Researcher: The target is a (2Fe-2S) ferredoxin domain-containing protein from Eubacteriales: MKFSVCVGSACHVKGSYNVLLTLRQLVEEYSLHDQVEVAQMFCDGECVEGVKVRIDDQEIVSLTGAGTRDFFFEKCGHLIEQQ

The starting antibody Fv, numbered sequentially along each chain, is: VH: QVQLQQPGAELVKPGASVKLSCKASGYTITDHEMNWVKQRPGQGLEWIGNIVALFDFINYNERFKSKATLTVDTSSSTAYMQLSSLTSDDSAVYYCARAELLDDKMDYWGQGTLVTVSA VL: EIVMTQAAPSVPVTPGESVSISCRSSKSLLDLDGNTWLYWFLQRPGQSPQLLIYRVSNRFSGVPDRFSGSGSGTAFTLRISRVEAEDVGVYYCLQDYSKEDTFGAGTKLELK

The two are predicted to dock like this:
């Protein structure tokens, strides 16, 4: 599982930092370093709908800081249960 | 305790370059933003740019993009700003100021470096 | 670029009175998480700027409670109750919503 967080948003870079750090903290909290990668990317898109995150080099979603924890459990909850 | 140490003054010739230092102590320099701010005599504050060493991310005010270059030397805990092609308009006090990544509080400021560009 | 406007270049005040300093932004500073990225700084004569208020209304550590911030969206106010001589200086608002921070031009608080 790989999450690529956009850090070059034109509108609000602090949202990107919040999403990025939250995902990194959750990977550490649940010891998923071998199964989940959190990376940065640059994107040209508008930040109107939130922070863009690419999943496994495929789909792109938009996140708020507040929505990041629920998103993580939606995508990675099965990996936590396998422990 | 947190400190940002800047040289008090720099005297430089027109057309030259100068590299201003901001030595951070009392915290890990990569865990925060470092901001640079210009103030000409009797004038207001102008934000020049910031550098976020943790993410290798640098933002510039468009007006300073060809004038200023921001770097961090993590081994010496020192932030730098190079100003190029100096003119009398560059004569000012230059502050460094750290900010937290998530709260973005410019909570600690250096004392500023007075740059004087004189023929 | 987000333009920050402080319409009054100076505000005279008598010690013990209250004063308000205004700041307007050219765009809303409210993000999708409900945070509003507006800051207030004081620069006393001969000193570096110091943080007073972060995110509209939060006093920074050590700032007296006679300083308060309010506002929303694009219009913001710093209030100073019972002004003291040490409050003299220039007050700047700053936005940190966009990747390029911008300061207002400053409002000088002067004793009558």
């Amino acid at each position: 599982m790989k999450f690529s967080v956009c850090v070059g948003s034109a509108c609000h870079v602090k949202g990107s930092y919040n999403v990025l750090l939250t995902l990194r903290q959750l990977v550490e909290e649940y010891s998923l370093h071998d199964q989940v990668e959190v990376a940065q990317m640059f994107c040209d898109g508008e930040c109107v709908e939130g922070v863009k995150v690419r999943i496994d080099d495929q789909e792109i979603v938009s996140l708020t800081g507040a929505g990041t924890r629920d998103f993580f459990f939606e995508k990675c909850g099965h990996l936590i249960e396998q422990q | 305790q947190v400190q940002l140490q800047q040289p008090g003054a720099e005297l430089v010739k027109p057309g030259a370059s100068v590299k201003l230092s901001c030595k951070a102590s009392g915290y890990t320099i990569t865990d925060h933003e470092m901001n640079w701010v210009k103030q000409r005599p009797g004038q207001g504050l102008e934000w020049i740019g910031n550098i976020v060493a943790l993410f290798d991310f640098i933002n510039y005010n468009e007006r300073f993009k060809s004038k200023a270059t921001l770097t961090v030397d993590t081994s010496s805990s020192t932030a730098y700003m190079q100003l190029s092609s100096l003119t009398s308009d560059d004569s000012a006090v230059y502050y460094c100021a750290r900010a937290e990544l998530l709260d973005d509080k410019m909570d600690y400021w250096g004392q500023g470096t007075l740059v004087t560009v004189s023929a | 670029e987000i333009v920050m406007t402080q319409a009054a270049p100076s505000v005279p005040v008598t010690p013990g009175e209250s004063v308000s300093i205004s700041c307007r932004s050219s765009k809303s500073l409210l993000d999708l998480d409900g945070n509003t990225w507006l800051y207030w700084f004081l620069q006393r004569p001969g000193q570096s700027p110091q943080l007073l208020i972060y995110r509209v209304s939060n006093r920074f550590s050590g700032v007296p409670d006679r300083f308060s911030g309010s506002g929303s969206g694009t219009a913001f106010t710093l209030r100073i109750s019972r002004v003291e001589a040490e409050d003299v200086g220039v007050y700047y608002c700053l936005q940190d919503y966009s990747k390029e921070d911008t300061f207002g031009a400053g409002t000088k608080l002067e004793l009558k």

Modeller: All structures and outcomes here are computed predictions, untested by experiment.

Researcher: Does heavy p.Phe55Met with heavy p.Phe57Ile improve binding?

Modeller: No, predicted binding stays about the same, so the start remains our reference. These CDR-H2 side chains keep hydrophobic contact with target Val7, Tyr17, Leu20 and Leu21, which may explain why losing target Gln40 and Phe42 is tolerated.

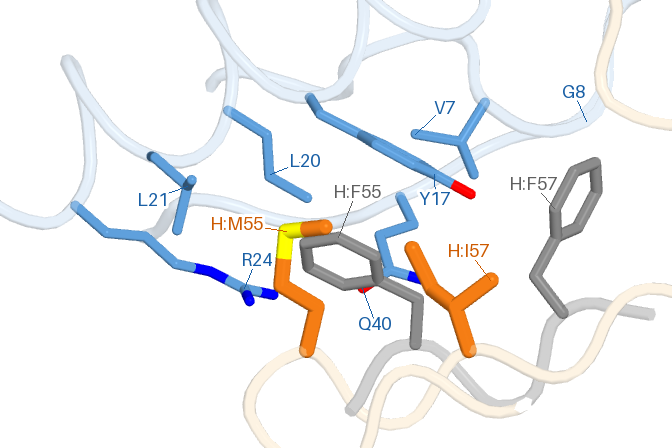
Heavy p.Phe55Met and p.Phe57Ile near target Val7, Tyr17 and Leu21, with old side chains gray, new ones orange and target residues blue. Here and below, any dashes link polar atoms that lie close in one sampled model; the text goes by what most predictions agree on, which may be fewer bonds.

Researcher: Would heavy p.Leu102Met with light p.Tyr97Leu help or hurt?

Modeller: Neither, in the prediction. Heavy Met102 keeps target Asn18 and Leu21 but loses Tyr17, while light 97 still only grazes the target. The reference stands.

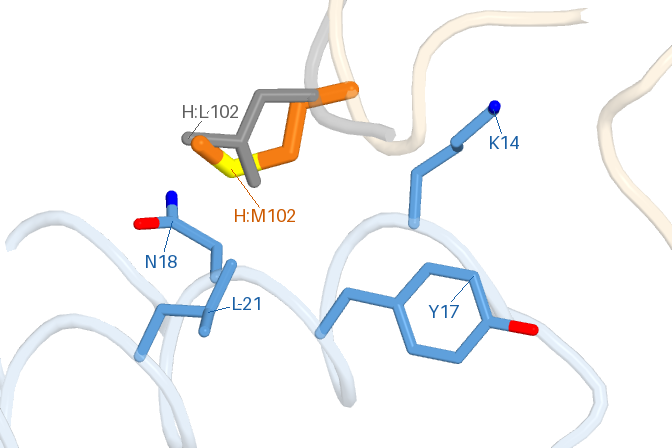
Heavy p.Leu102Met near target Tyr17, Asn18 and Leu21.

Researcher: Imagine the reference with only heavy p.Pro substituted at position 55, that is, p.Phe55Pro. How would affinity compare?

Modeller: Predicted affinity is lower. Heavy Phe55 lies against target Tyr17, Leu20 and Leu21, and its backbone hydrogen-bonds to target Gln40. Proline lacks both the aromatic ring and a backbone NH, a plausible cause, though the mutant cannot be placed reliably.

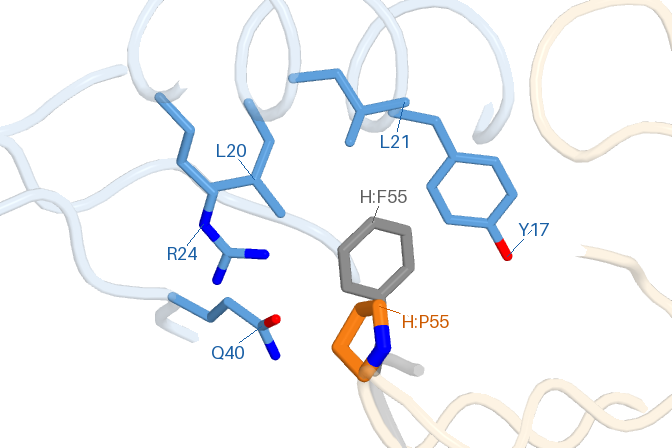
Heavy p.Phe55Pro laid onto the reference pose near target Tyr17, Leu20 and Gln40.

Researcher: Do heavy p.Asp104Gly, light p.Leu32Thr and light p.Ser98Leu together improve binding?

Modeller: Yes, predicted binding goes up, making this the reference. Heavy 104 gives up its salt bridge to target Lys14, light 32 shifts from target Thr64 to Gly50, and light Leu98 brushes target Ala10 through Val13. This mutant alone cannot apportion the credit.

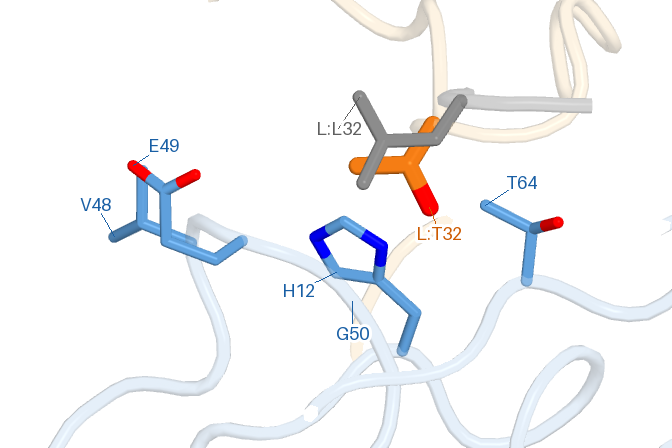
Light p.Leu32Thr near target Glu49, Gly50 and Thr64.

Researcher: Would heavy p.Phe57Tyr with light p.Lys99Arg help or hurt?

Modeller: They are predicted to hurt. Heavy Tyr57 hydrogen-bonds to the target Val7 backbone and trades target Tyr17 for Phe42, while light Arg99 adds target Gly8 and Val13. Burying a hydroxyl may be costly, but either replacement could be responsible.

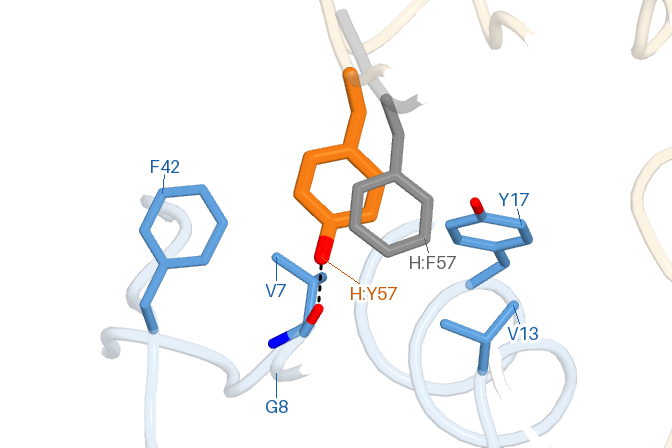
Heavy p.Phe57Tyr near target Val7, Tyr17 and Phe42.

Researcher: How would affinity compare with just light p.Tyr97Ile?

Modeller: Modelled affinity is higher, and this becomes the reference. Isoleucine in CDR-L3 still rests against target His12 and adds a backbone-to-backbone hydrogen bond with target Val13. Light Thr32 and Asp96 also gain backbone hydrogen bonds, and heavy Glu33 switches from target Lys14 to Tyr17. The smaller side chain may let the loops settle closer.

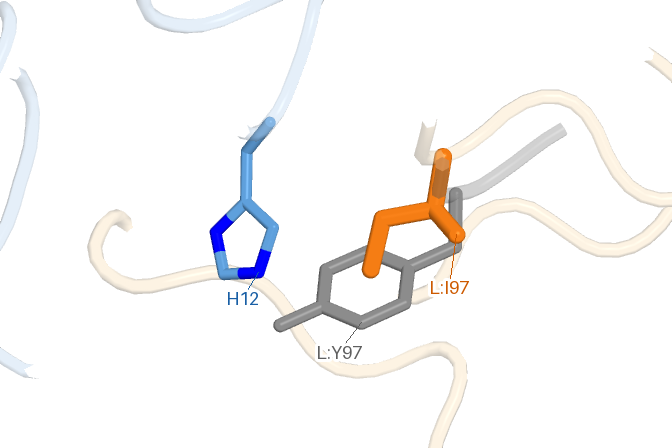
Light p.Tyr97Ile near target His12.

Researcher: Does light p.Thr32Asn make it bind better?

Modeller: No, computed binding is about the same, so threonine stays. This CDR-L1 position exchanges a hydrogen bond with target His12 for one with the target Val48 backbone, apparently an even trade.

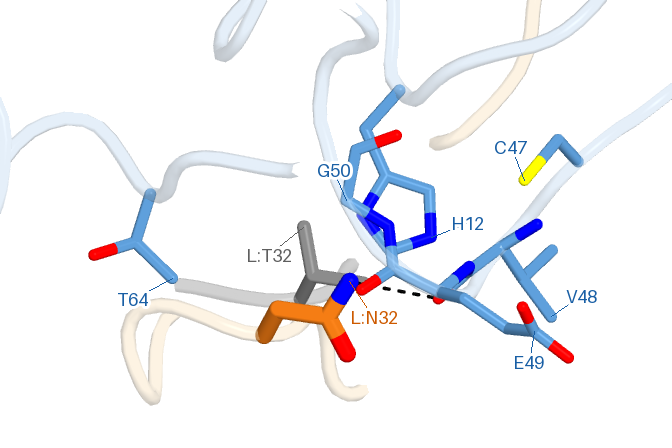
Light p.Thr32Asn near target His12, Val48 and Gly50.

Researcher: Would heavy p.Leu101Gly with light p.Thr32Lys help or hurt?

Modeller: They hurt badly in the prediction. In the reference, heavy Leu101 touches target Tyr17, and light Thr32 meets target His12 and Gly50. The mutant has no dependable pose, so contacts cannot explain the drop.

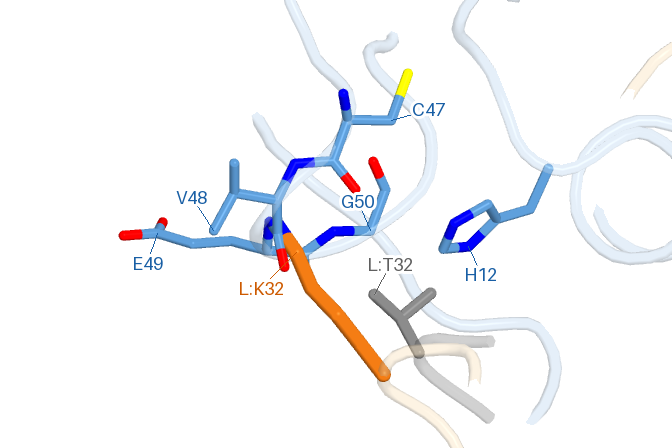
Light p.Thr32Lys laid onto the reference pose near target His12 and Gly50.

Researcher: Suppose the only differences are light p.Trp37Glu and p.Asp96Gln. How would affinity compare?

Modeller: Expected affinity is higher, and both carry forward. Light Glu37 lies against target Lys14, as tryptophan does. Light Gln96 offers that lysine a hydrogen bond in place of a salt bridge, and heavy Glu33 regains its own bridge to it. This polar arrangement may suit the lysine better.

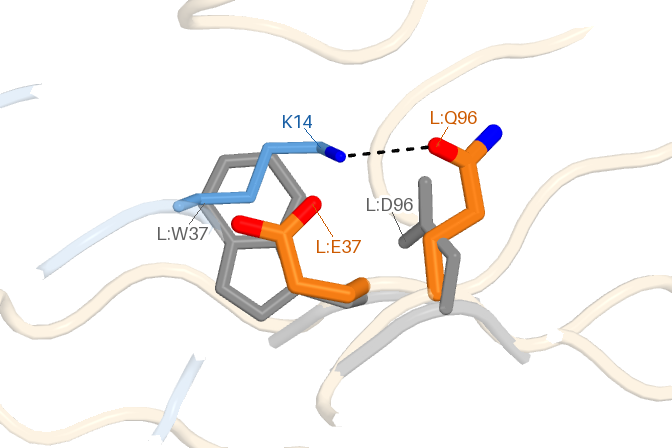
Light p.Trp37Glu and p.Asp96Gln around target Lys14.

Researcher: Does the reversal, light p.Glu37Trp, improve binding?

Modeller: No, predicted binding is worse, so glutamate matters in this background. Both residues touch target Lys14, but with tryptophan, heavy Glu33 loses target Tyr17. A smaller, acidic neighbour probably suits the lysine's positive charge.

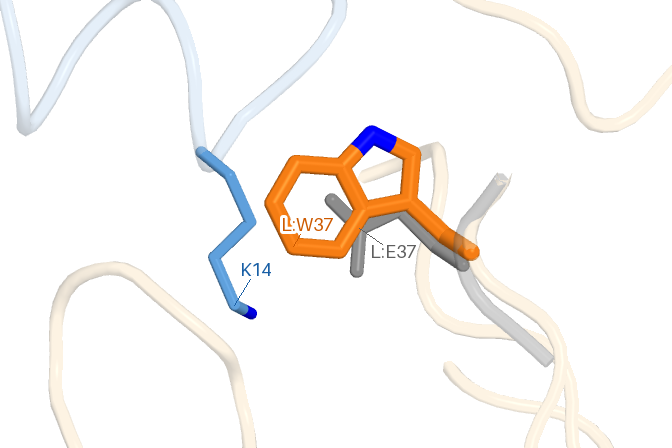
Light p.Glu37Trp beside target Lys14.

Researcher: Would heavy p.Gly104Asp help or hurt?

Modeller: It is predicted to hurt greatly, which supports keeping glycine in CDR-H3. Aspartate restores its salt bridge to target Lys14, but heavy Glu33 loses both that lysine and target Tyr17. The acids may compete for one charge.

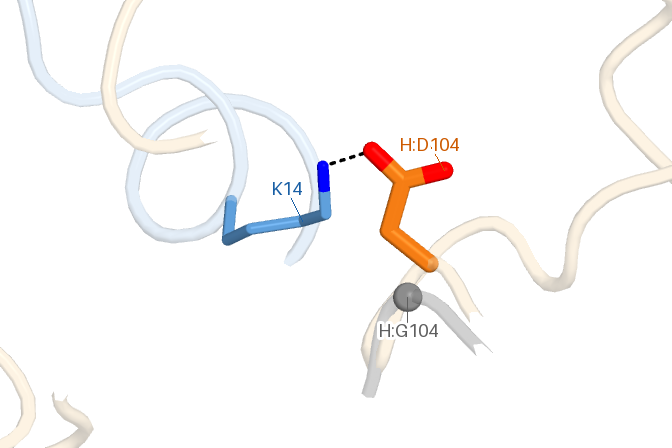
Heavy p.Gly104Asp beside target Lys14.

Researcher: Picture the reference with light p.Gln96Gly. What happens to affinity?

Modeller: Modelled affinity is roughly unchanged, and glutamine stays. Glycine reaches target Lys14 through a backbone hydrogen bond, perhaps compensating for the missing side chain and the lost heavy Glu33 salt bridge.

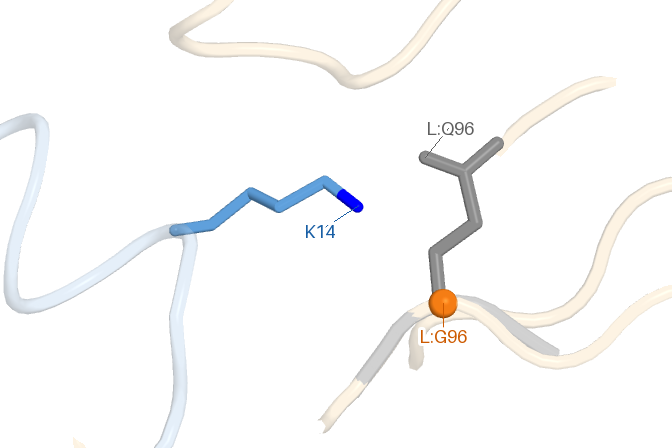
Light p.Gln96Gly beside target Lys14.

Researcher: Does heavy p.Phe57Met strengthen binding?

Modeller: Yes, predicted binding rises, giving a new reference. Phenylalanine here contacts only target Val7, whereas methionine also reaches target Tyr17, which heavy Glu33 releases. A flexible, unbranched chain may fit this hydrophobic patch better.

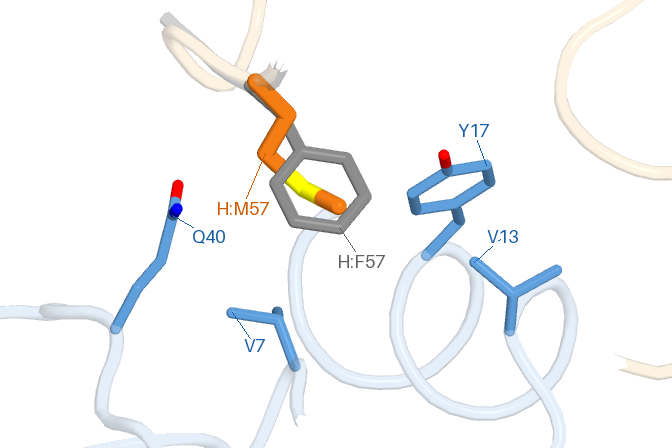
Heavy p.Phe57Met near target Val7 and Tyr17.

Researcher: Would heavy p.Leu101Gly, heavy p.Leu102Thr and light p.Leu30Asp help or hurt?

Modeller: Together they hurt predicted binding severely. Heavy Gly101 has no lasting contact, and heavy Thr102 keeps target Tyr17 but loses Asn18 and Leu21. Light 30 still skims target His12, while light Arg55 comes close to target Lys14. Lost packing and charge repulsion could both contribute.

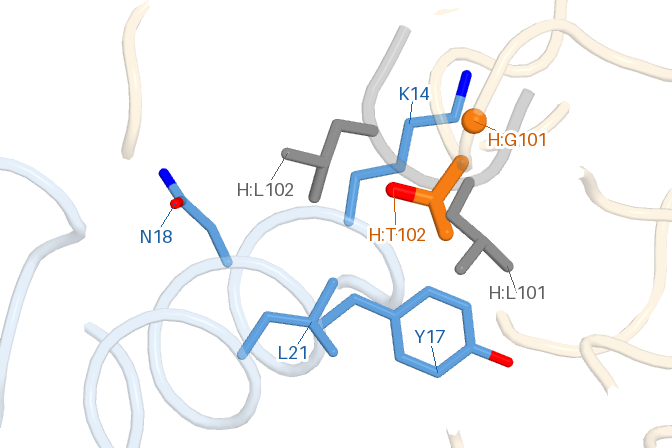
Heavy p.Leu101Gly and p.Leu102Thr near target Tyr17, Asn18 and Leu21.

Researcher: How would a mutant with only heavy p.Val52Phe compare?

Modeller: Its expected affinity is lower. Valine sits against target Tyr17, while phenylalanine finds no stable contact, and heavy Leu54 loses its backbone hydrogen bond to target Arg24. The ring may be too bulky for this part of CDR-H2.

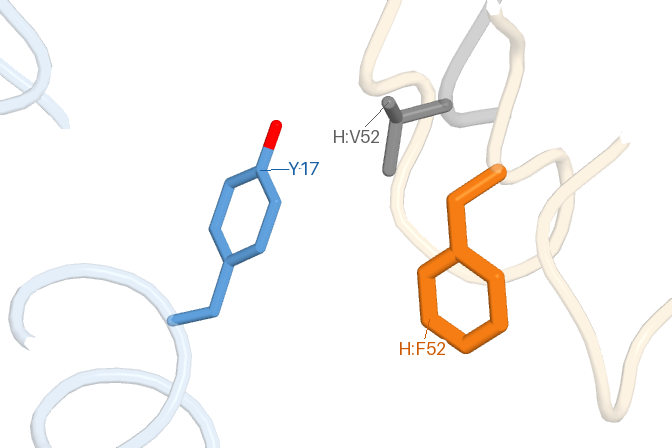
Heavy p.Val52Phe near target Tyr17.

Researcher: Do heavy p.Gly104Lys, light p.Leu30Asn and light p.Tyr39Leu improve binding?

Modeller: No, computed binding is far worse. Heavy Lys104 presses against target Lys14, light Gln96 loses that residue, and heavy Val52 loses target Tyr17. Crowding and like charges are plausible causes, though the light replacements, with little direct contact, may contribute.

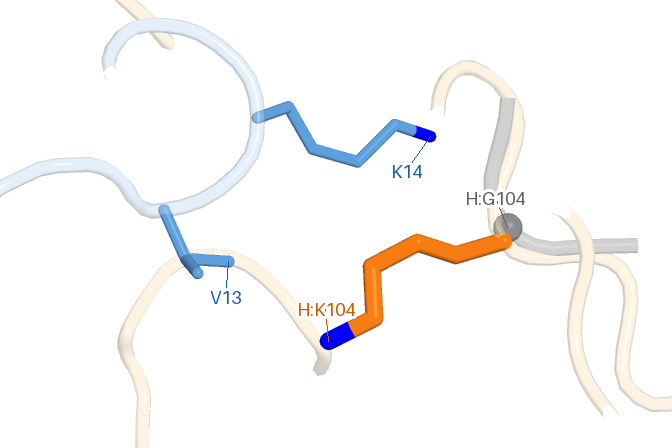
Heavy p.Gly104Lys near target Val13 and Lys14.

Researcher: Would light p.Leu30Met help or hurt?

Modeller: Neither, as modelled, so leucine stays. Both side chains merely graze target His12, suggesting a peripheral position.

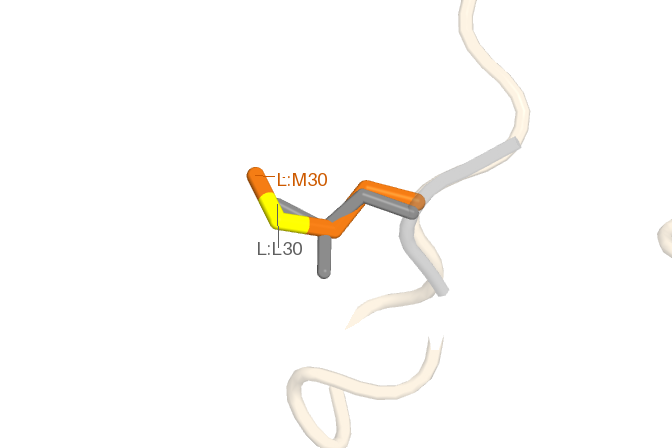
Light p.Leu30Met, with no target residue close enough to draw.

Researcher: Which design is best overall?

Modeller: The current reference, predicted to bind far better than the start, with a confidently modelled interface. It carries heavy p.Phe57Met and p.Asp104Gly, plus light p.Leu32Thr, p.Trp37Glu, p.Asp96Gln, p.Tyr97Ile and p.Ser98Leu: VH: QVQLQQPGAELVKPGASVKLSCKASGYTITDHEMNWVKQRPGQGLEWIGNIVALFDMINYNERFKSKATLTVDTSSSTAYMQLSSLTSDDSAVYYCARAELLDGKMDYWGQGTLVTVSA VL: EIVMTQAAPSVPVTPGESVSISCRSSKSLLDTDGNTELYWFLQRPGQSPQLLIYRVSNRFSGVPDRFSGSGSGTAFTLRISRVEAEDVGVYYCLQQILKEDTFGAGTKLELK

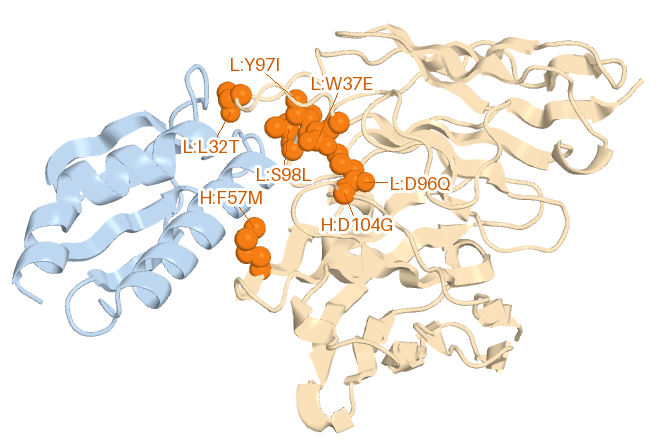
The final complex, with the target pale blue, the binder pale orange and side chains that differ from the start as orange spheres.

Researcher: What does this target want from a binder?

Modeller: The predictions favor hydrophobic cover for target Val7, Tyr17, Leu20 and Leu21, supplied on the heavy chain by compact Val52, aromatic Phe55, flexible Met57 and Leu102. Around target Lys14 they favor heavy Glu33 and light Glu37, with glutamine or glycine at light 96 and glycine leaving room at heavy 104. Along target His12 and Val13, light Thr32 and Ile97 provide backbone hydrogen bonds.

They disfavor phenylalanine at heavy 52, proline at heavy 55, a return to tryptophan at light 37, and aspartate at heavy 104 despite its salt bridge. Lysine at heavy 104 and trimming the leucines at heavy 101 and 102 also look risky, though that evidence comes only from combined replacements.